A nanobody against a cnidarian WSC domain: a residue-by-residue walk-through

The target is a WSC domain-containing protein from Cnidaria, possibly one domain of a longer chain. The site studied here sets a mixed chemical problem. Leu28, Leu58 and Leu73 of the target offer greasy surface, with Pro23 and Pro27 nearby, and these favor nonpolar partners that shed water. Set among them are polar and charged groups: Arg56 is positive, Asp74 is negative, and Asn77 and Thr78 can form hydrogen bonds. A binder has to cover the greasy part without leaving the polar groups unsatisfied.

The target sequence is: MRIEDLSVGVEYNSLGCFKDGTPQALPLLLKSFRGNIDWTDMTKIVRACAEIAKERGLPVFGIQYYGECWSGLDAENTYNKYGPSGNCWNGVGKEKTNYVYKI

The binder is a nanobody, a single antibody domain that makes most of its contacts through three loops, CDR1, CDR2 and CDR3. Residues are numbered sequentially along each chain, not by an antibody numbering scheme. Every structure and every outcome described here was computed, not measured in a laboratory.

The starting design is: QVKLEESGGGLVQAGRSLRLSCAASEHLSSLYAMGWFRQAPGKERESVAVIYFNGGSISYADSVKGRFTISRDNAKKTLYLQMNSLKPEDTAVYYCAALSKRPSLGVSWGQGTQVTVSS

A model of the two together, with the target as the first chain:
Amino acid sequence: MRIEDLSVGVEYNSLGCFKDGTPQALPLLLKSFRGNIDWTDMTKIVRACAEIAKERGLPVFGIQYYGECWSGLDAENTYNKYGPSGNCWNGVGKEKTNYVYKI
Amino acid sequence: QVKLEESGGGLVQAGRSLRLSCAASEHLSSLYAMGWFRQAPGKERESVAVIYFNGGSISYADSVKGRFTISRDNAKKTLYLQMNSLKPEDTAVYYCAALSKRPSLGVSWGQGTQVTVSS
Repeated sequence: MRIEDLSVGVEYNSLGCFKDGTPQALPLLLKSFRGNIDWTDMTKIVRACAEIAKERGLPVFGIQYYGECWSGLDAENTYNKYGPSGNCWNGVGKEKTNYVYKI
Repeated sequence: QVKLEESGGGLVQAGRSLRLSCAASEHLSSLYAMGWFRQAPGKERESVAVIYFNGGSISYADSVKGRFTISRDNAKKTLYLQMNSLKPEDTAVYYCAALSKRPSLGVSWGQGTQVTVSS
């Protein structure tokens, strides 16, 4: 196997778990994966969202409601505006909560 | 592709003001958001001020709150950044960015305008 045959996914880091509110902290829905979640490996949702966010040129994204991929042009400044939360699970946010990442 | 053209940069003494302009090739109603970003030498590009057109909400970086004001003129398809009480740490290339409502487009960027603040 030649070294150039190795694939490299999008790299990203956790920023943490944050409340959402009205108006939303991350107001752009990039994609919903609900109905197609592999509940045994939530990193698949996170990687898929990261790829979409990178493709759109949006370096900060979050996962809400287990499988909703959200972002925004100012996500870097707004992701934490409603404060931290414990309402996340396995690297994704539950209802009205974002688990946030930076590419 | 949305085309963006910044203007209004230059050399200015600390404590003074500048106004940046960004002319867009499309009516602002075709966009979710526009904003100003900046990049100082050796640093990552950072968000300065963003407006979301669907609700009119505006956000600012903490470092510029109270000093910078984002605004727009829909008829002229132009975004503005009023920069008051400028500091040497505001020195950077300032970029205009736009996020189209068309989902196939990524964020569009202008070429940038240099702002240099001397002490």

In its modelled complex, the binder's Val50 and Tyr52 in CDR2 packed against Leu73 and Asp74 of the target, and Ser59 hydrogen-bonded to Asp74. In CDR3, Val107 lay against Leu58 and Leu73, while the backbone at several positions hydrogen-bonded to Arg56. Phe37 and Ser47, from the framework, also took part. This was the first working design; each round altered the working design of the moment.

Round 1 made the substitution L99F in CDR3. Leu99 of the binder had packed against Leu28 of the target, and phenylalanine is also nonpolar but larger and aromatic. The variant was predicted to bind far worse, so the working design kept Leu99. The model did not settle on a reliable placement for the new side chain, so the contacts cannot say why.

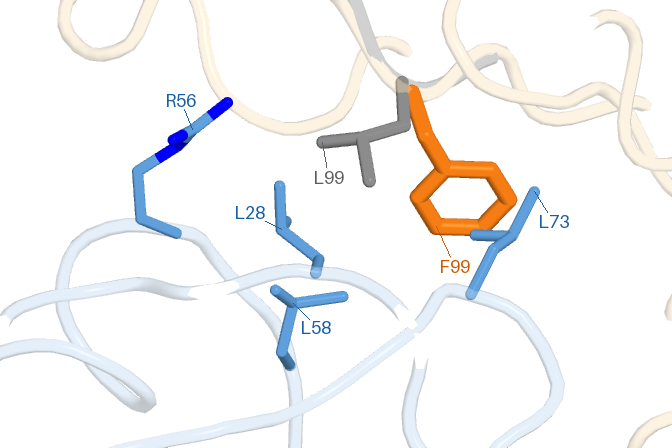
L99F, with the old side chain in gray, the new one in orange and the target's Leu28, Arg56, Leu58 and Leu73 in blue; the variant is laid onto the earlier design's pose. These views use one predicted model apiece and draw its polar contacts as dashes; the discussion ignores those that don't recur across predictions.

Round 2 paired L99Y with V107Q, both in CDR3. Leu99 had the contact with the target's Leu28 just described; Val107 packed on the target's Leu58 and Leu73, and its backbone hydrogen-bonded to the backbone of Arg56. Together the substitutions were computed to be highly unfavorable, and neither was kept. Again no dependable arrangement emerged. Glutamine's polar side chain is probably a poor match for two leucines, but the pair was tested only as a pair, so the blame cannot be divided.

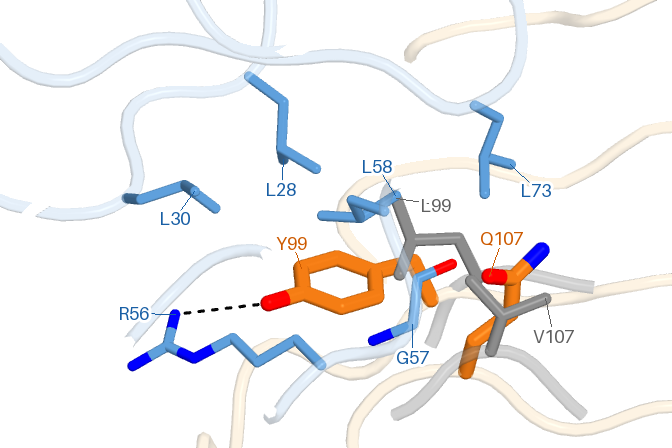
L99Y and V107Q, shown with the target's Leu28, Leu30, Arg56, Gly57, Leu58 and Leu73.

Round 3 changed two neighbors in CDR3, P103D and S104D. Pro103 had offered a backbone hydrogen bond to the target's Arg56, and Ser104 had no lasting contact with the target. Predicted affinity rose, and both aspartates entered the working design. In the new model Asp103 only grazed Arg56 and Asp104 still made no lasting contact. A likely reason is charge: two negative side chains near a positive arginine can attract it without close contact. Which aspartate mattered more is unknown.

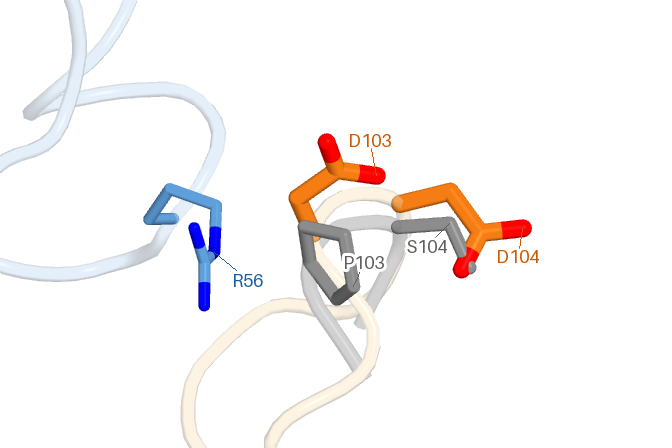
P103D and S104D, shown with the target's Arg56.

Round 4 made the substitution G55V in CDR2. Gly55 has no side chain and had no steady contact with the target. The change was predicted to be helpful, and Val55 was carried forward. The valine packed against the target's Pro27, and the side chain of nearby Asn54 gained a hydrogen bond to the backbone of that same proline. The simplest inference is that a small nonpolar side chain covered some greasy surface that glycine had left bare.

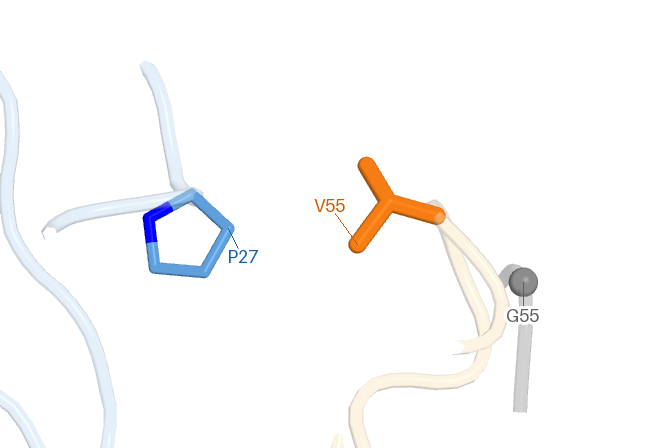
G55V, shown with the target's Pro27.

Round 5 made the substitution V50K in CDR2. Val50 packed against Leu73 and Asp74 of the target. Lysine is longer and positively charged, which might suit Asp74 but not Leu73. The substitution was predicted to destabilize the complex severely, and Val50 stayed. No trustworthy position was found for the lysine. Perhaps the cost of placing a long, charged chain against a leucine outweighed any attraction to the aspartate.

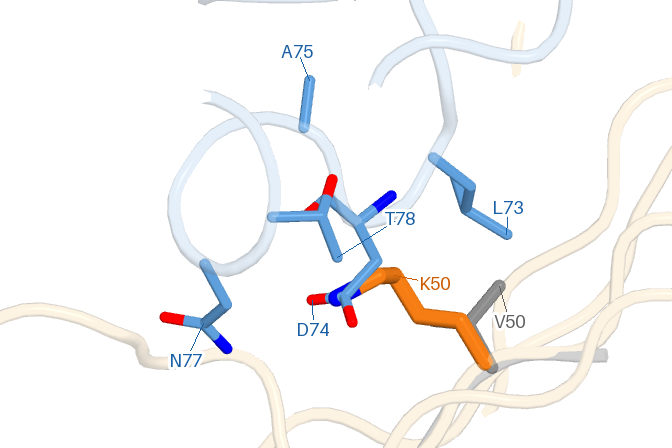
V50K, laid onto the earlier design's pose, with the target's Leu73, Asp74, Ala75, Asn77 and Thr78.

Round 6 made the substitution S59Y, also in CDR2. Ser59 is small and polar, and it hydrogen-bonded to the target's Asp74. The variant was predicted to bind worse, and the serine was retained. Tyr59 reached different partners, packing on Pro27 and hydrogen-bonding to the backbone of Gln24, and the binder's Leu99 gained packing on Arg56. In exchange, the bond from position 59 to Asp74 disappeared, as did contacts made by Tyr52, Asn54 and Ser57. The larger side chain probably disturbed its neighbors more than its own contacts repaid.

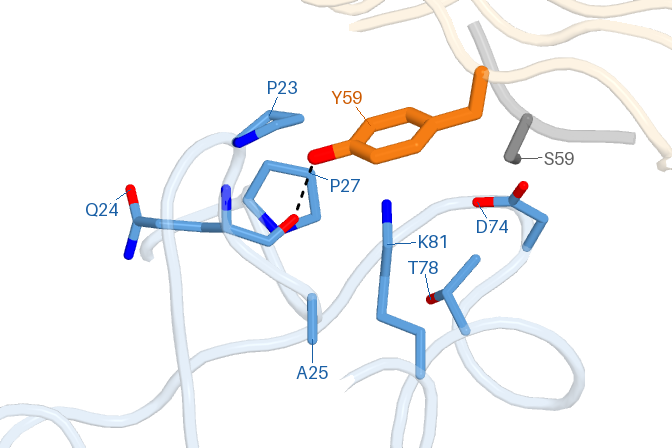
S59Y, shown with the target's Pro23, Gln24, Ala25, Pro27, Asp74, Thr78 and Lys81.

Round 7 combined Y52K in CDR2 with L105Y in CDR3. Tyr52 packed on the target's Pro27, Gly72, Leu73 and Asp74, and its side chain hydrogen-bonded to the backbone of Leu73 and Asp74. Leu105 met Arg56 through a backbone hydrogen bond. Predicted affinity fell sharply, and the working design did not change. Neither new side chain could be placed with assurance. Lysine lacks the aromatic ring that had covered this surface, which may have hurt, but this round cannot separate its effect from that of Tyr105.

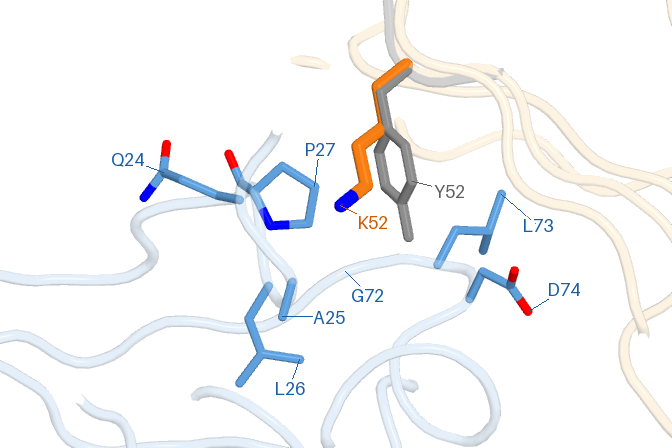
Y52K, laid onto the earlier design's pose, with the target's Gln24, Ala25, Leu26, Pro27, Gly72, Leu73 and Asp74.

Round 8 returned to position 50 with V50F, which replaced valine with a larger nonpolar side chain where valine had touched Leu73 and Asp74. This was computed to be strongly unfavorable, so valine remained. Phe50 packed on the same two target residues, yet its surroundings changed: Phe37 lost its packing on Leu73, Tyr52 its packing on Asp74, and Ser59 its hydrogen bond to Asp74. Tyr52 and Leu99 found some new packing, on Leu28 and Arg56 respectively. Size is the likely problem, with the bulky ring crowding out neighboring contacts.

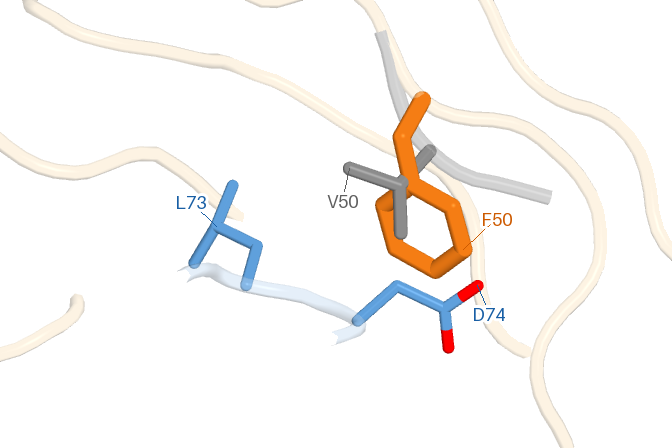
V50F, shown with the target's Leu73 and Asp74.

Round 9 made the substitution S59L, exchanging the serine that hydrogen-bonded to the target's Asp74 for a nonpolar leucine. The complex was predicted to be weaker, and the working design kept Ser59. Leu59 packed on Thr78 instead, while Asn54 lost its hydrogen bond to the backbone of Pro27 and Ser57 its packing on Pro23. Leucine's side chain cannot form hydrogen bonds, so Asp74 probably lost a useful polar partner.

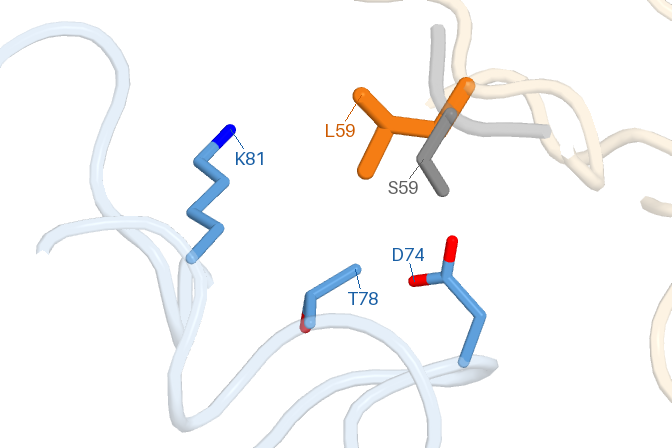
S59L, shown with the target's Asp74, Thr78 and Lys81.

Round 10 made the substitution Y52P. The tyrosine still held the packing and hydrogen bonds described in round 7; proline is smaller, not aromatic, and has no side-chain group for hydrogen bonding. The result was predicted to be very harmful, and Tyr52 stayed in place. Pro52 kept no steady contact with the target, and contacts from Asn54 and Ser57 went too. The loss of both the ring and its hydrogen bonds is a sufficient explanation, though not a proven one.

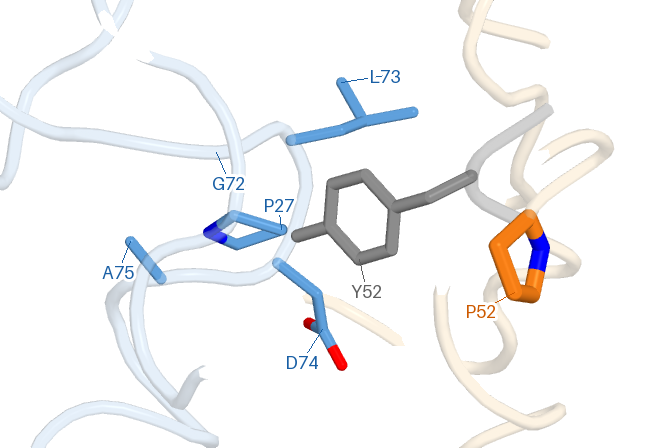
Y52P, shown with the target's Pro27, Gly72, Leu73, Asp74 and Ala75.

Round 11 made the substitution L28M in CDR1. The binder's Leu28, not to be confused with the target's Leu28, had no steady contact with the target. The swap was predicted to stabilize the complex, and Met28 joined the working design. The methionine did not touch the target steadily either, and Ser57 lost its packing on Pro23. The contacts therefore do not explain the gain.

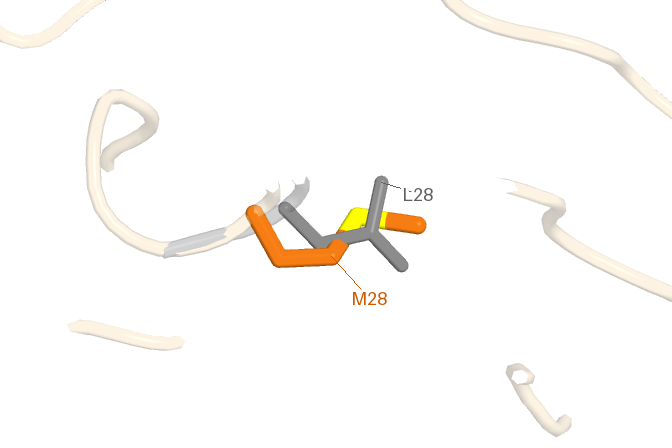
L28M in the binder, where no target residue lies close enough to be drawn.

Round 12 made the substitution Y32L, also in CDR1. Tyr32 had packed on the target's Leu28, and leucine offers a smaller, nonpolar side chain without the ring or hydroxyl. The variant was predicted to bind better, and Leu32 was carried forward. Yet it made only glancing contact with Leu28 and Arg56, and Asn54 lost its hydrogen bond to the backbone of Pro27. Here too the visible contacts leave the improvement unexplained.

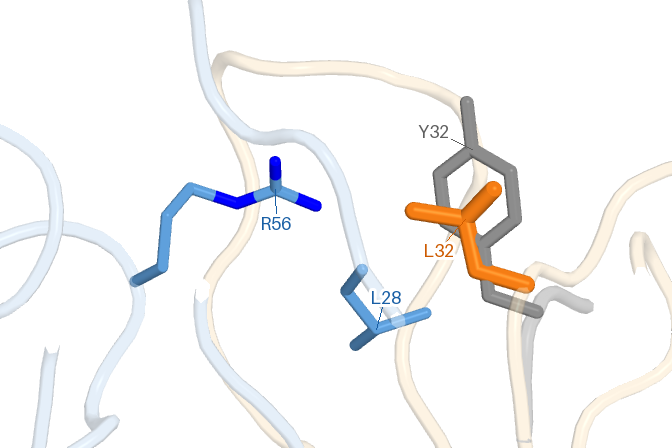
Y32L, shown with the target's Leu28 and Arg56.

Round 13 made the substitution L105F in CDR3. Leu105 contacted Arg56 through its backbone, not its side chain. The change was predicted to be harmless, with affinity about the same, so it was not adopted. Phe105 kept the same backbone hydrogen bond. Since the side chain was not what met the target, exchanging one nonpolar group for another probably had little to disturb.

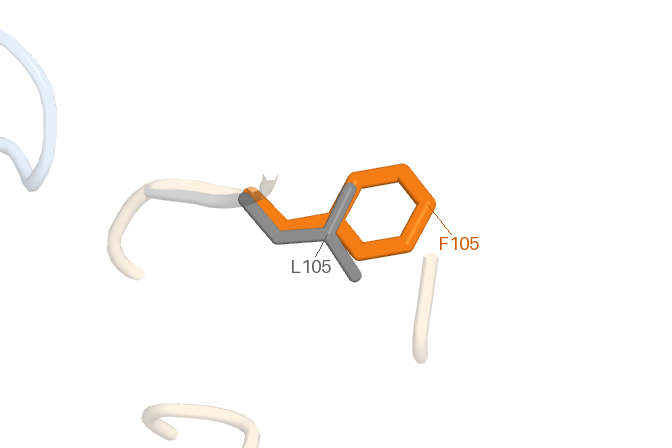
L105F, where no target residue lies close enough to be drawn.

Round 14 made the substitution Y52F, which removes only the tyrosine's hydroxyl group and keeps the ring. By now Tyr52 packed on the target's Pro27, Leu28, Gly72 and Leu73, and its side chain hydrogen-bonded to Asp74 and to the backbone of Leu73 and Asp74. Predicted affinity dropped steeply, and tyrosine was kept. Phe52 packed only on Pro27. The hydroxyl's hydrogen bonds probably helped hold the ring against the rest of this surface.

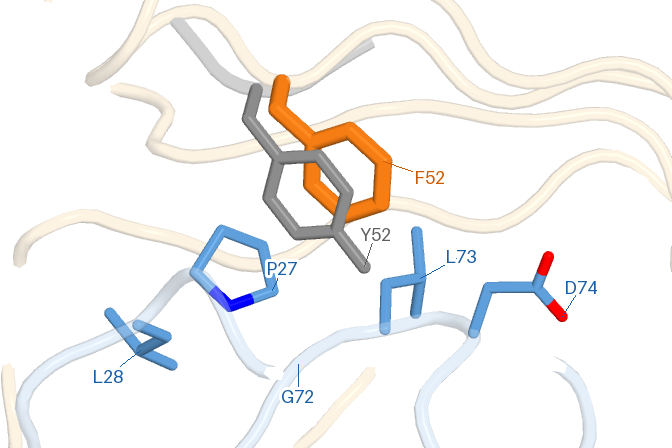
Y52F, shown with the target's Pro27, Leu28, Gly72, Leu73 and Asp74.

Round 15 tried L99F again, now in the altered working design, where Leu99 packed on the target's Arg56. This time the substitution was predicted to be neutral, and Leu99 stayed. Phe99 touched Leu28, Leu30, Arg56 and Leu58, and Leu32, Asn54 and Val55 gained contacts as well. More contacts did not bring a better prediction. The different result from round 1 shows that the surrounding sequence mattered, but not which of the earlier changes was responsible.

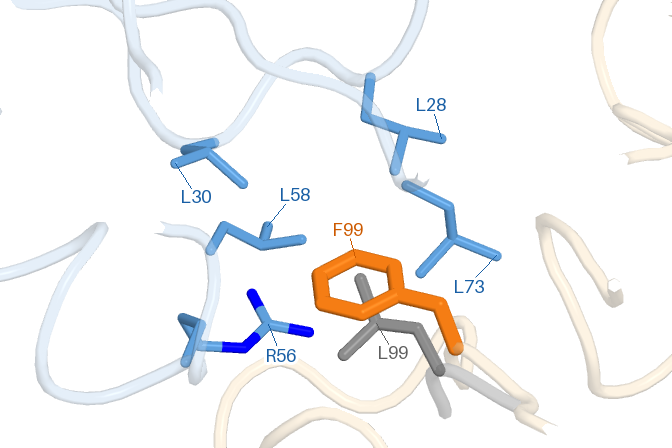
L99F in the later working design, shown with the target's Leu28, Leu30, Arg56, Leu58 and Leu73.

Round 16 paired L32G in CDR1 with S59L in CDR2. Leu32 made only light contact with the target's Leu28 and Arg56, while Ser59 hydrogen-bonded to Asp74. The pair was computed to be highly unfavorable, and neither change was adopted. Gly32 had no steady contact, and Leu59 packed on Pro23 in place of its bond to Asp74. Losing that bond probably contributed, since S59L alone had also been unfavorable in round 9; the glycine's share is unknown.

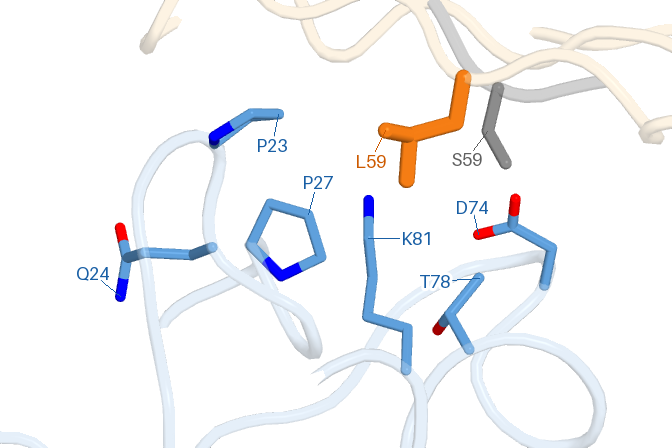
S59L from the paired variant, shown with the target's Pro23, Gln24, Pro27, Asp74, Thr78 and Lys81.

Round 17 paired V50H with S57F, both in CDR2. Val50 packed on the target's Leu73 and Asp74, and Ser57 brushed against Pro23. The pair was predicted to destabilize the complex badly, and the working design was left alone. His50 still packed on Leu73 and Asp74, and Phe57 packed on Pro23 and Pro27. However, Tyr52 and Ser59 lost their hydrogen bonds to Asp74, and Ser47 exchanged its bond to Asn77 for one to Asp74. The added packing apparently did not repay the lost polar contacts, though the two substitutions cannot be judged separately.

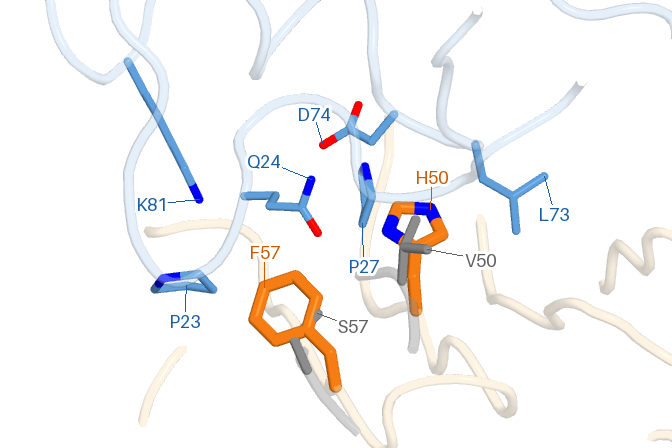
V50H and S57F, shown with the target's Pro23, Gln24, Pro27, Leu73, Asp74 and Lys81.

The best design overall was therefore the working design left by round 12. It carries L28M, Y32L, G55V, P103D and S104D, and it is predicted to bind far better than the starting design.

The final sequence is: QVKLEESGGGLVQAGRSLRLSCAASEHMSSLLAMGWFRQAPGKERESVAVIYFNVGSISYADSVKGRFTISRDNAKKTLYLQMNSLKPEDTAVYYCAALSKRDDLGVSWGQGTQVTVSS

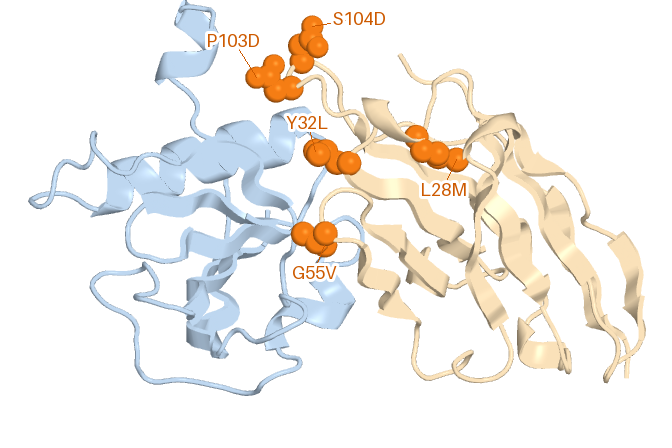
The whole final complex, with the target in pale blue, the binder in pale orange and the side chains that differ from the start as orange spheres.

What does this target want from a binder? The predictions favor, above all, a tyrosine at position 52, where the ring covers Pro27, Leu28 and Leu73 and the hydroxyl serves Leu73 and Asp74. Phenylalanine and proline each failed there alone, and lysine failed as part of a pair. Position 50 favors a compact nonpolar side chain: valine outperformed lysine and phenylalanine, and histidine fared badly in a pair. Position 59 favors a small polar residue that can reach Asp74; serine did better than tyrosine or leucine.

In CDR3, Arg56 is met largely by the binder's backbone, so the loop's shape probably matters as much as its side chains. Position 105 tolerated a nonpolar swap. Aspartates at 103 and 104 helped as a pair, consistent with the arginine's positive charge. Val107 suits Leu58 and Leu73, though its only replacement was tested alongside another change. Leucine is the safer choice at 99, because phenylalanine was harmful in one background and neutral in another.

Val55, Met28 and Leu32 were each favorable, but with less certain reasons: Val55 has no steady contact in the final model, and the other two gains were never explained by contacts. Phe37 and Ser47 were not varied, so keeping them is merely prudent. The predictions advise against bulk or positive charge at 50, against losing the hydroxyl at 52 or the polar group at 59, and against judging a substitution by how many new contacts it makes.